# Variants of a minibinder against thiosulfate sulfurtransferase

Target, thiosulfate sulfurtransferase from Euryarchaeota: MNIINDITWPDGVKEAIGNDDVETLKKIMKTADDFLSQFSPKMINVDEFKKDLEKKENLAIFDLRDKKSFSEGSIKNSINVPYGIGLSEKIKVVGNKKIILTCFAGKISIVAGDLLKKEGFENVYVLKGGMMEYNK

Starting binder: SKKEKDKEILERFKEVKKEVREDYKELRKKIRKDPSVKDPKEAVKQADKEEMLTLYFWAIDFGNELLDNN

Co-folded model of the target and the binder:
Amino acid sequence: MNIINDITWPDGVKEAIGNDDVETLKKIMKTADDFLSQFSPKMINVDEFKKDLEKKENLAIFDLRDKKSFSEGSIKNSINVPYGIGLSEKIKVVGNKKIILTCFAGKISIVAGDLLKKEGFENVYVLKGGMMEYNK
Amino acid sequence: SKKEKDKEILERFKEVKKEVREDYKELRKKIRKDPSVKDPKEAVKQADKEEMLTLYFWAIDFGNELLDNN
């Protein structure tokens, strides 16, 4: 929980979260990668993930997108847990399942994966490129 | 159309923000009522920071959707 105190915030965060317009959201993407570089989760690319699926690996797949995005197309057997309060409690797994996190482009998952890793979840991987890459 | 898709993306972002803000409103209420919390004022400040982080993550996610829609 103390990771939040260690974050270096880019300029314009309050503007970004307070506005509902295309230009404001596009502007934050210019600095998003620098912000995301503060987090270092384990990663799995789509090819590796698809091999895990083919081998019927013991996976727990969590989709952190909003409900509508999930309903319009999602990975078979994945569970929708929109990013928010109590993510770790909602992503409880039994046994030694491999946890896969996905979102739209793999960006929210980077932060979520690193936070879970720092809480002691050792077998958590972020799907690189998210649903965008998976659906290619 | 691109304009219609952009509007749909922004409406989903707006709805997600509403849900996040309500969730943190309820969390702060629980913190203030919970006698086991050592320092409620500090816990509320931490919740405020978590809320800002959560809203920013959603802004990044929906921002990616907008870029992809171009």

All structures and changes in binding described here are computed, and none is measured.

## The second helix and its neighbours

The first mutant carries F57Y, I60V and D61L, and the modelled interface deteriorates sharply. In the starting binder, Phe57 lies among target Phe35, Tyr83, Ile108 and Val111, Ile60 also meets Phe35, and Asp61 hydrogen-bonds to the target's Phe104 backbone. Leucine cannot make that bond, and tyrosine may bury a hydroxyl, but the mutant cannot be placed reliably enough to check. The start remains the incumbent, the best design so far.

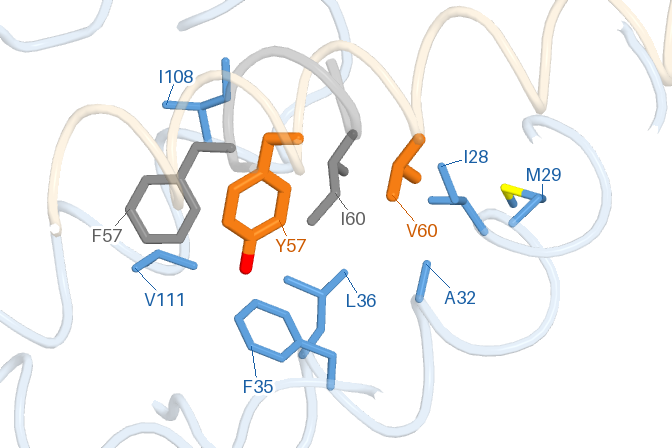
F57Y and I60V near target Phe35, Ile108 and Val111, with old side chains gray, new ones orange and target residues blue. These views use one predicted model apiece and draw its polar contacts as dashes; a bond that most other predictions lack is treated as absent in the text.

Combining E8W, M52L and L53F is predicted to destabilize the complex greatly. Leu52 and Phe53 keep their predecessors' contacts and add target Lys14 and Ile4, respectively, but Trp8 gives up the salt bridge to target Lys68. Binder Arg21 also loses its hydrogen bond to target Ile17, while binder Tyr24 and Leu27 leave target Ile85. These first-helix losses may outweigh the added packing.

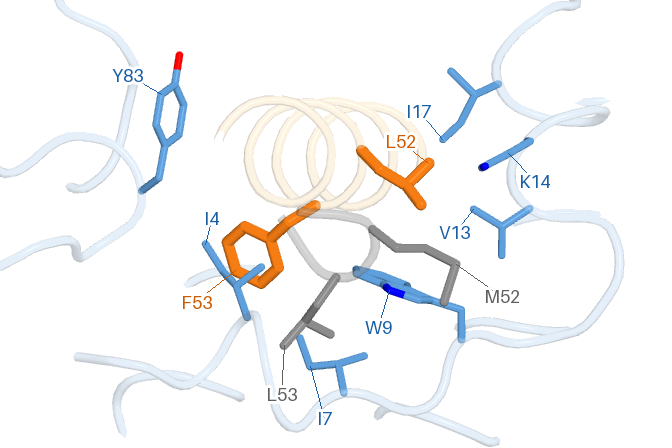
L53F and M52L beside target Ile4, Ile7, Trp9 and Val13.

With E50A and D61E, the modelled interface improves. Ala50 largely withdraws from target Ile4. Glu61 retains the backbone hydrogen bond to target Phe104 and the contact with Ile108, and now also rests against Phe104, plausibly through its extra methylene. This mutant does not separate the swaps, and both enter the incumbent.

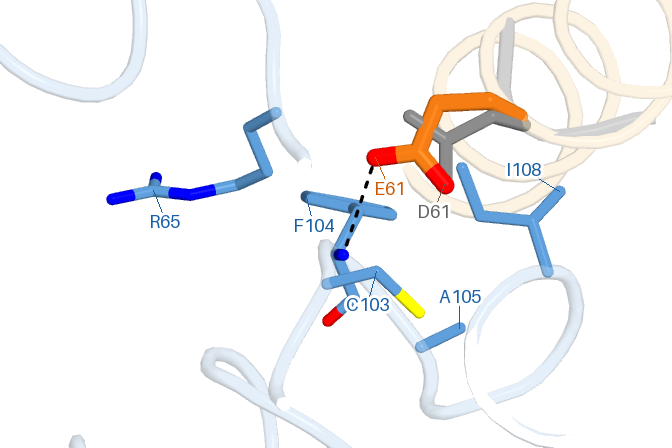
D61E beside target Phe104, Ala105 and Ile108.

M52I with D68M leaves predicted stability about the same. The branched Ile52 keeps target Trp9 but loses Val13, while Met68 meets target Phe104 and Met132 just as aspartate does. A more hydrophobic side chain thus finds no new partner at position 68, and neither swap is kept.

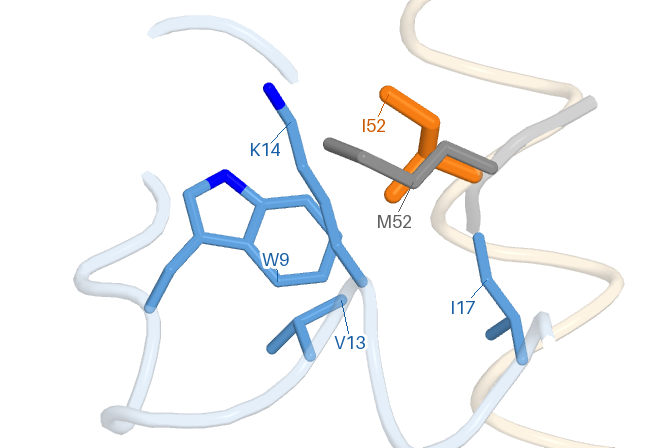
M52I near target Trp9 and Val13.

The pair L55F and F62L is predicted to destabilize the complex severely. In the incumbent, Leu55 touches target Ile17 and Phe62 lies against target Asp66. A ring could crowd the former site and leucine could underfill the latter, but the mutant yields no dependable structure to test either idea.

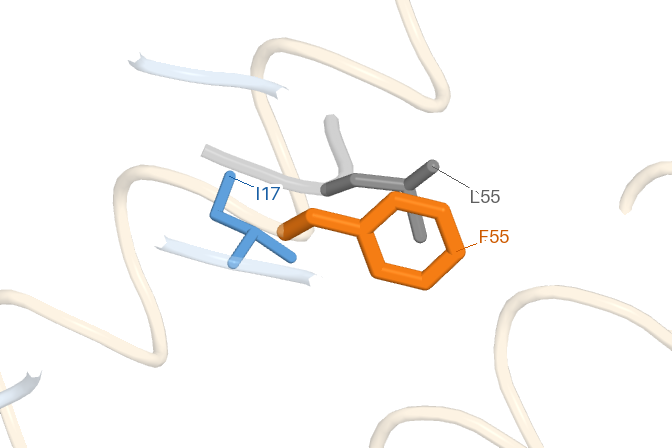
L55F next to target Ile17.

Under D23E and I60L, the modelled interface deteriorates markedly. Glu23 makes fuller contact with target Ile85. Leu60 keeps target Met29 and Phe35 and gains Ile28, but loses Ala32, Lys107 and Ile108, and binder Arg21 drops its hydrogen bond. Because leucine and isoleucine are isomers, the shift at position 60 probably reflects branching more than size.

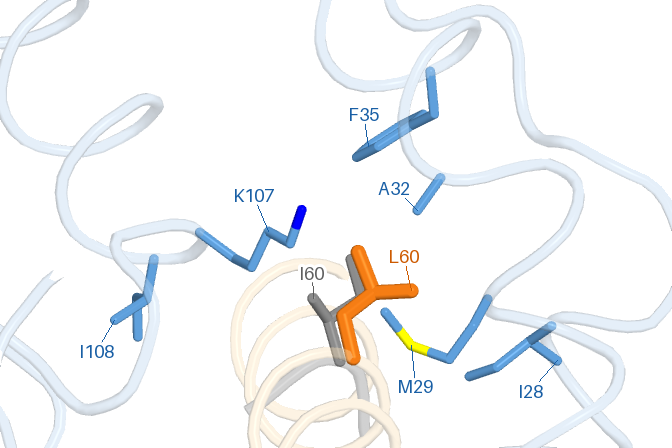
I60L among target Ile28, Met29, Ala32 and Phe35.

A mutant bearing D23I, F62Y and D68I is predicted to be far less stable in complex. Ile23 settles against target Ile85, Tyr62 hydrogen-bonds to target Asp66, and Ile68 preserves aspartate's contacts. The cost may lie nearby, since binder Tyr24 and Leu27 lose target Ile85 and binder Asn64 loses target Phe104.

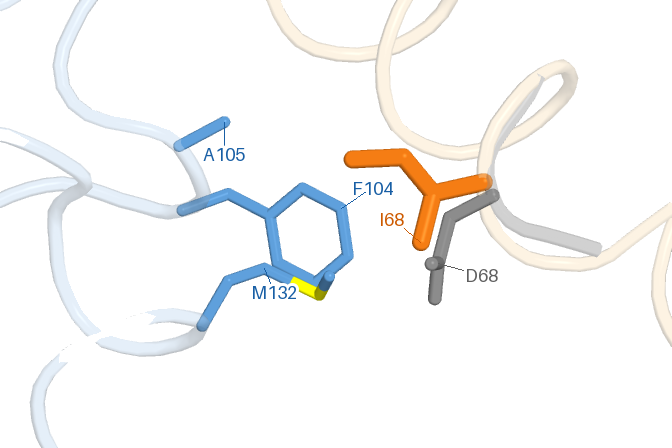
D68I beside target Phe104, Ala105 and Met132.

Q46L and A59M together cause a large deterioration of the modelled interface. Both original residues only graze the target, whereas Leu46 reaches target Ile4 and Met59 lodges among target Ala16, Ile17, Leu25 and Ile28. Binder Arg21 and Asn70 lose their contacts. One possibility is that methionine overfills a space suited to alanine and displaces the binder.

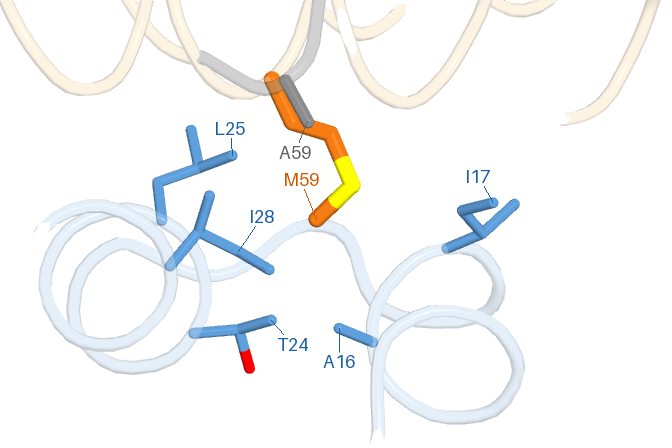
A59M among target Ala16, Ile17, Leu25 and Ile28.

## Contacts around target Tyr83 and the target's N-terminal region

W58H plus I60M is predicted to destabilize the complex. His58 preserves the backbone hydrogen bond to target Tyr83, but its smaller ring no longer covers target Arg65, Asp66 and Pro82. Met60 loses target Ala32 and Lys107, as leucine does. Reduced packing at either position could account for the result.

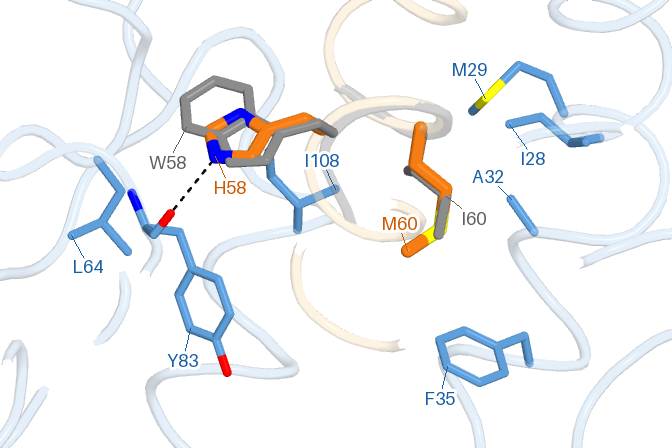
I60M and W58H near target Met29, Phe35, Tyr83 and Ile108.

After D23E and M52W, the modelled interface is essentially as good as before, and the incumbent stays. Glu23 only skims target Ile85, while Trp52 keeps target Trp9 and trades Val13 for Lys14 and Ile17. Position 52 appears to have room for a large ring without clearly benefiting from it.

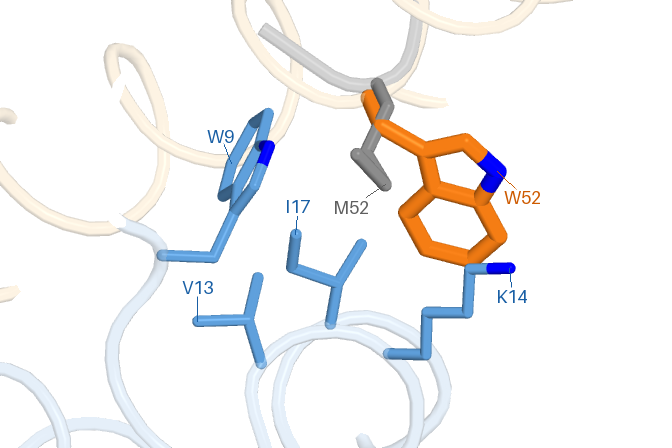
M52W near target Trp9, Lys14 and Ile17.

When K49T accompanies F62A, the modelled interface deteriorates. The short Thr49 still touches target Ile4 but lacks lysine's hydrogen bond to target Asn5. Ala62 leaves target Asp66 and only brushes Leu25. Both swaps shorten a contacting side chain, so either may contribute.

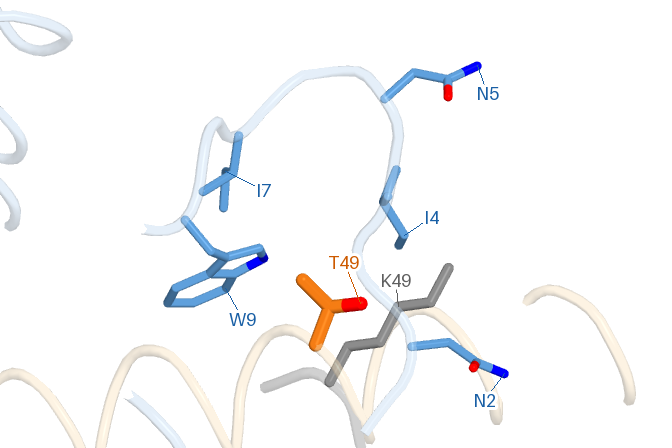
K49T beside target Ile4 and Asn5.

K17R with the reversion A50E has no appreciable effect on predicted stability and is not retained. Arg17 keeps the salt bridge to target Asp20 and the bond to the Ile17 backbone, adding one to target Asn19, while binder Arg21 loses its own. Glu50 regains target Ile4. Alanine therefore seems dispensable, which points to D61E for the earlier gain, although K17R could mask a cost.

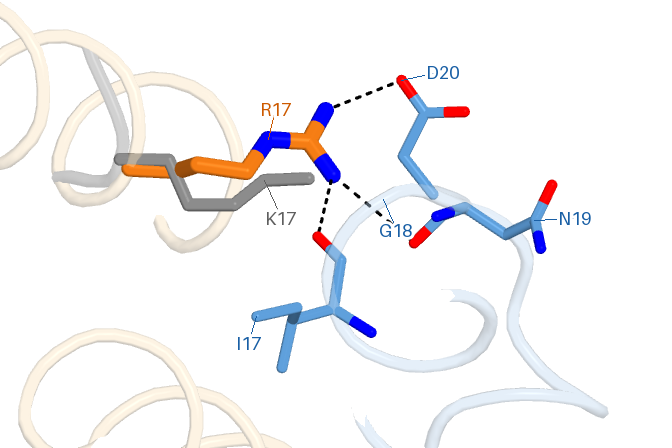
K17R beside target Ile17, Asn19 and Asp20.

## The aromatic centre and the helix ends

The swaps W58Y, L67D and N70Q are jointly predicted to stabilize the complex, and all pass into the incumbent. Tyr58 keeps the backbone bond to target Tyr83 and touches Ile108, but gives up target Arg65, Asp66 and Pro82. Asp67 and Gln70 maintain contact with target Met29 and Lys26, respectively. A negative charge near that lysine may help, though the contacts single out no cause.

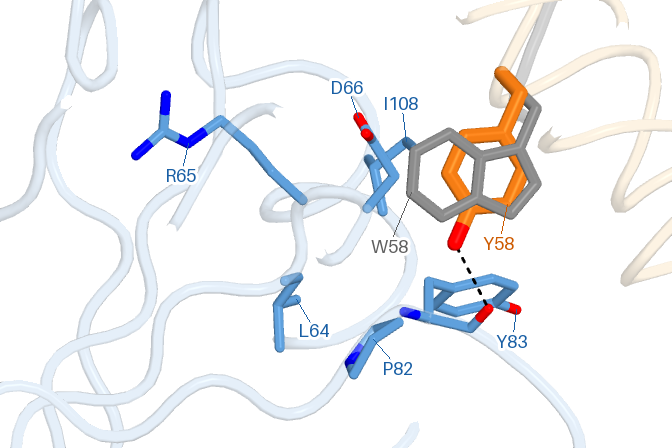
W58Y near target Asp66, Pro82, Tyr83 and Ile108.

On adding Q46E and E65L, the modelled interface deteriorates. Glu46 loses glutamine's hydrogen bond to target Asn5, perhaps because a carboxylate cannot donate one. Leu65 still meets target Phe104, but binder Glu61 loses a backbone bond to target Ala105. New salt bridges from binder Arg12 to target Asp66 and Glu72 apparently do not compensate.

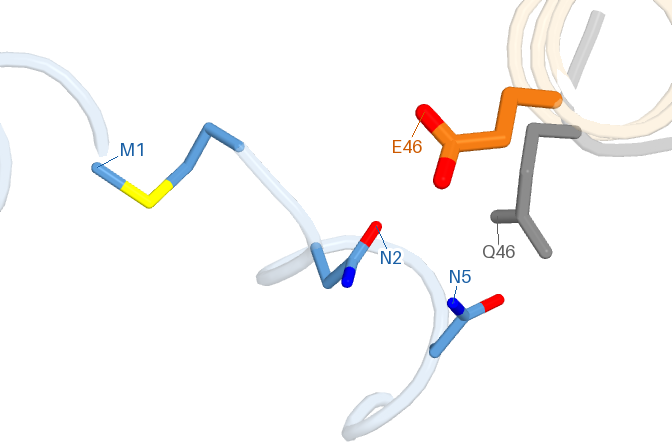
Q46E near target Asn2 and Asn5.

Introducing F57L, D67L and D68N is predicted to destabilize the complex strongly. Leu57 holds target Ile108 and Val111 but loses Phe35 and Tyr83. Asn68 leaves target Phe104 and scarcely reaches Met132, while Leu67 stays on target Met29. Lost packing and the removal of negative charge are both plausible causes.

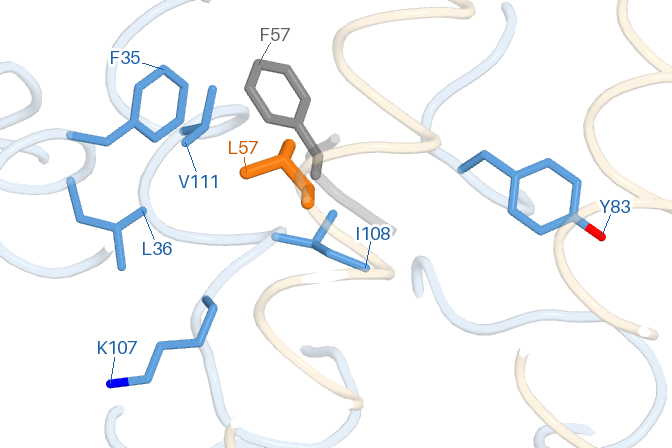
F57L among target Phe35, Tyr83, Ile108 and Val111.

With F62M and D67R, the modelled interface deteriorates steeply. Position 62 makes only marginal contact before and after, and Arg67 adds target Lys26 to the existing Met29 contact. This places a positive charge beside a lysine, so repulsion may contribute, although the loss of the ring at position 62 could also matter.

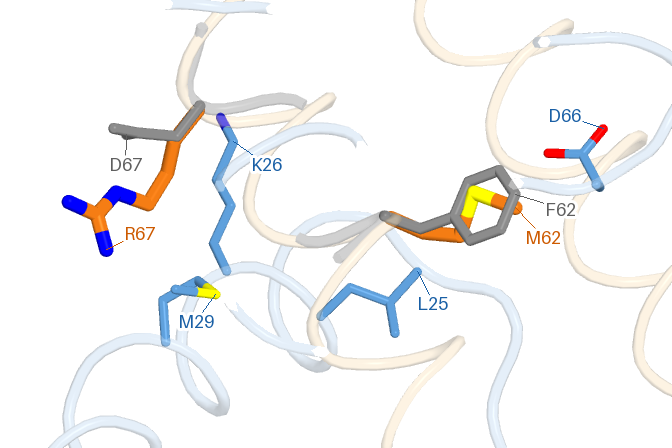
D67R and F62M near target Leu25, Lys26, Met29 and Asp66.

L10S paired with D68V is predicted to destabilize the complex. Ser10 replaces leucine's packing against target Asp20 and Asp21 with a hydrogen bond to the Asp20 backbone, possibly a poor exchange where water competes. Val68 keeps target Phe104 and Met132 but carries no charge. Binder Arg21, Met52 and Leu53 also lose contacts.

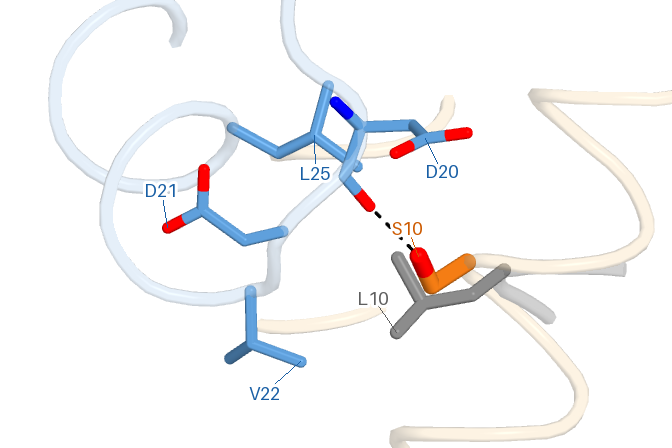
L10S beside target Asp20, Asp21 and Val22.

For F57L combined with Y58W, the modelled interface improves, and the mutant becomes the incumbent. Trp58 regains target Arg65, Asp66 and Pro82 while keeping Tyr83 and Ile108. Leu57 retains target Tyr83 and Val111 but loses Phe35 and Ile108. Binder Leu53 now reaches target Val111, and binder Arg12 recovers its salt bridge to target Asp66. Since F57L also occurs in a strongly disfavored mutant, its effect may depend on its neighbours, with leucine perhaps making room for tryptophan.

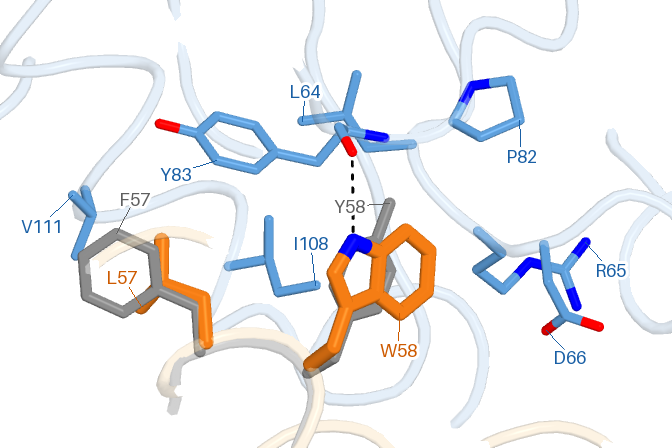
Y58W and F57L near target Arg65, Asp66, Pro82, Tyr83 and Val111.

## The interface as a whole

This last mutant is the best overall. It differs from the start by E50A, F57L, D61E, L67D and N70Q, and is predicted to form a far more stable complex.

Final binder: SKKEKDKEILERFKEVKKEVREDYKELRKKIRKDPSVKDPKEAVKQADKAEMLTLYLWAIEFGNELDDNQ

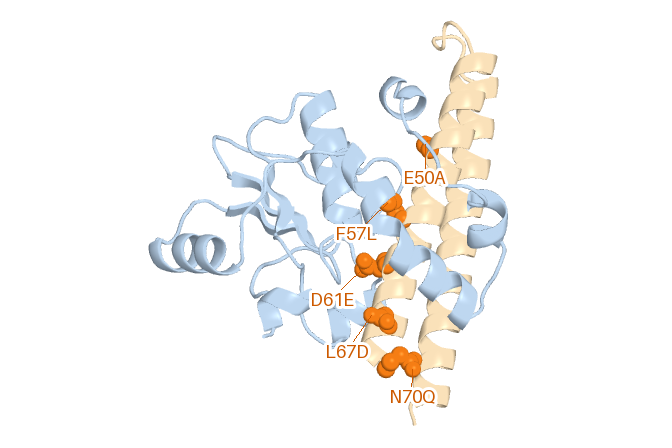
The final complex, with the target pale blue, the binder pale orange and side chains that differ from the start as orange spheres.

The predictions favor a hydrophobic face on the binder's second helix, with Leu53 and Tyr56 against target Trp9 and Phe35, Leu55 against target Ile17, and Ile60 against target Ala32. Position 58 suits a large aromatic that hydrogen-bonds to the target's Tyr83 backbone, best as tryptophan beside Leu57. Near target Phe104, glutamate is favored at position 61, and the best design also has aspartate at 67 and 68 and glutamine at 70. At the edges, it keeps binder Leu10 and Lys17 on target Asp20, binder Arg12 and Phe62 on target Asp66, and binder Gln46 and Lys49 bonded to target Asn5. Positions 50 and 52 appear more tolerant.

The predictions disfavor mutants that add bulk at 55 or 59, replace Ile60 or Phe62, put a positive charge at 67, or pull the first helix off target Ile85. Because the swaps come in groups, these preferences are inferences, and added local contact often brings no predicted gain when contacts elsewhere are lost.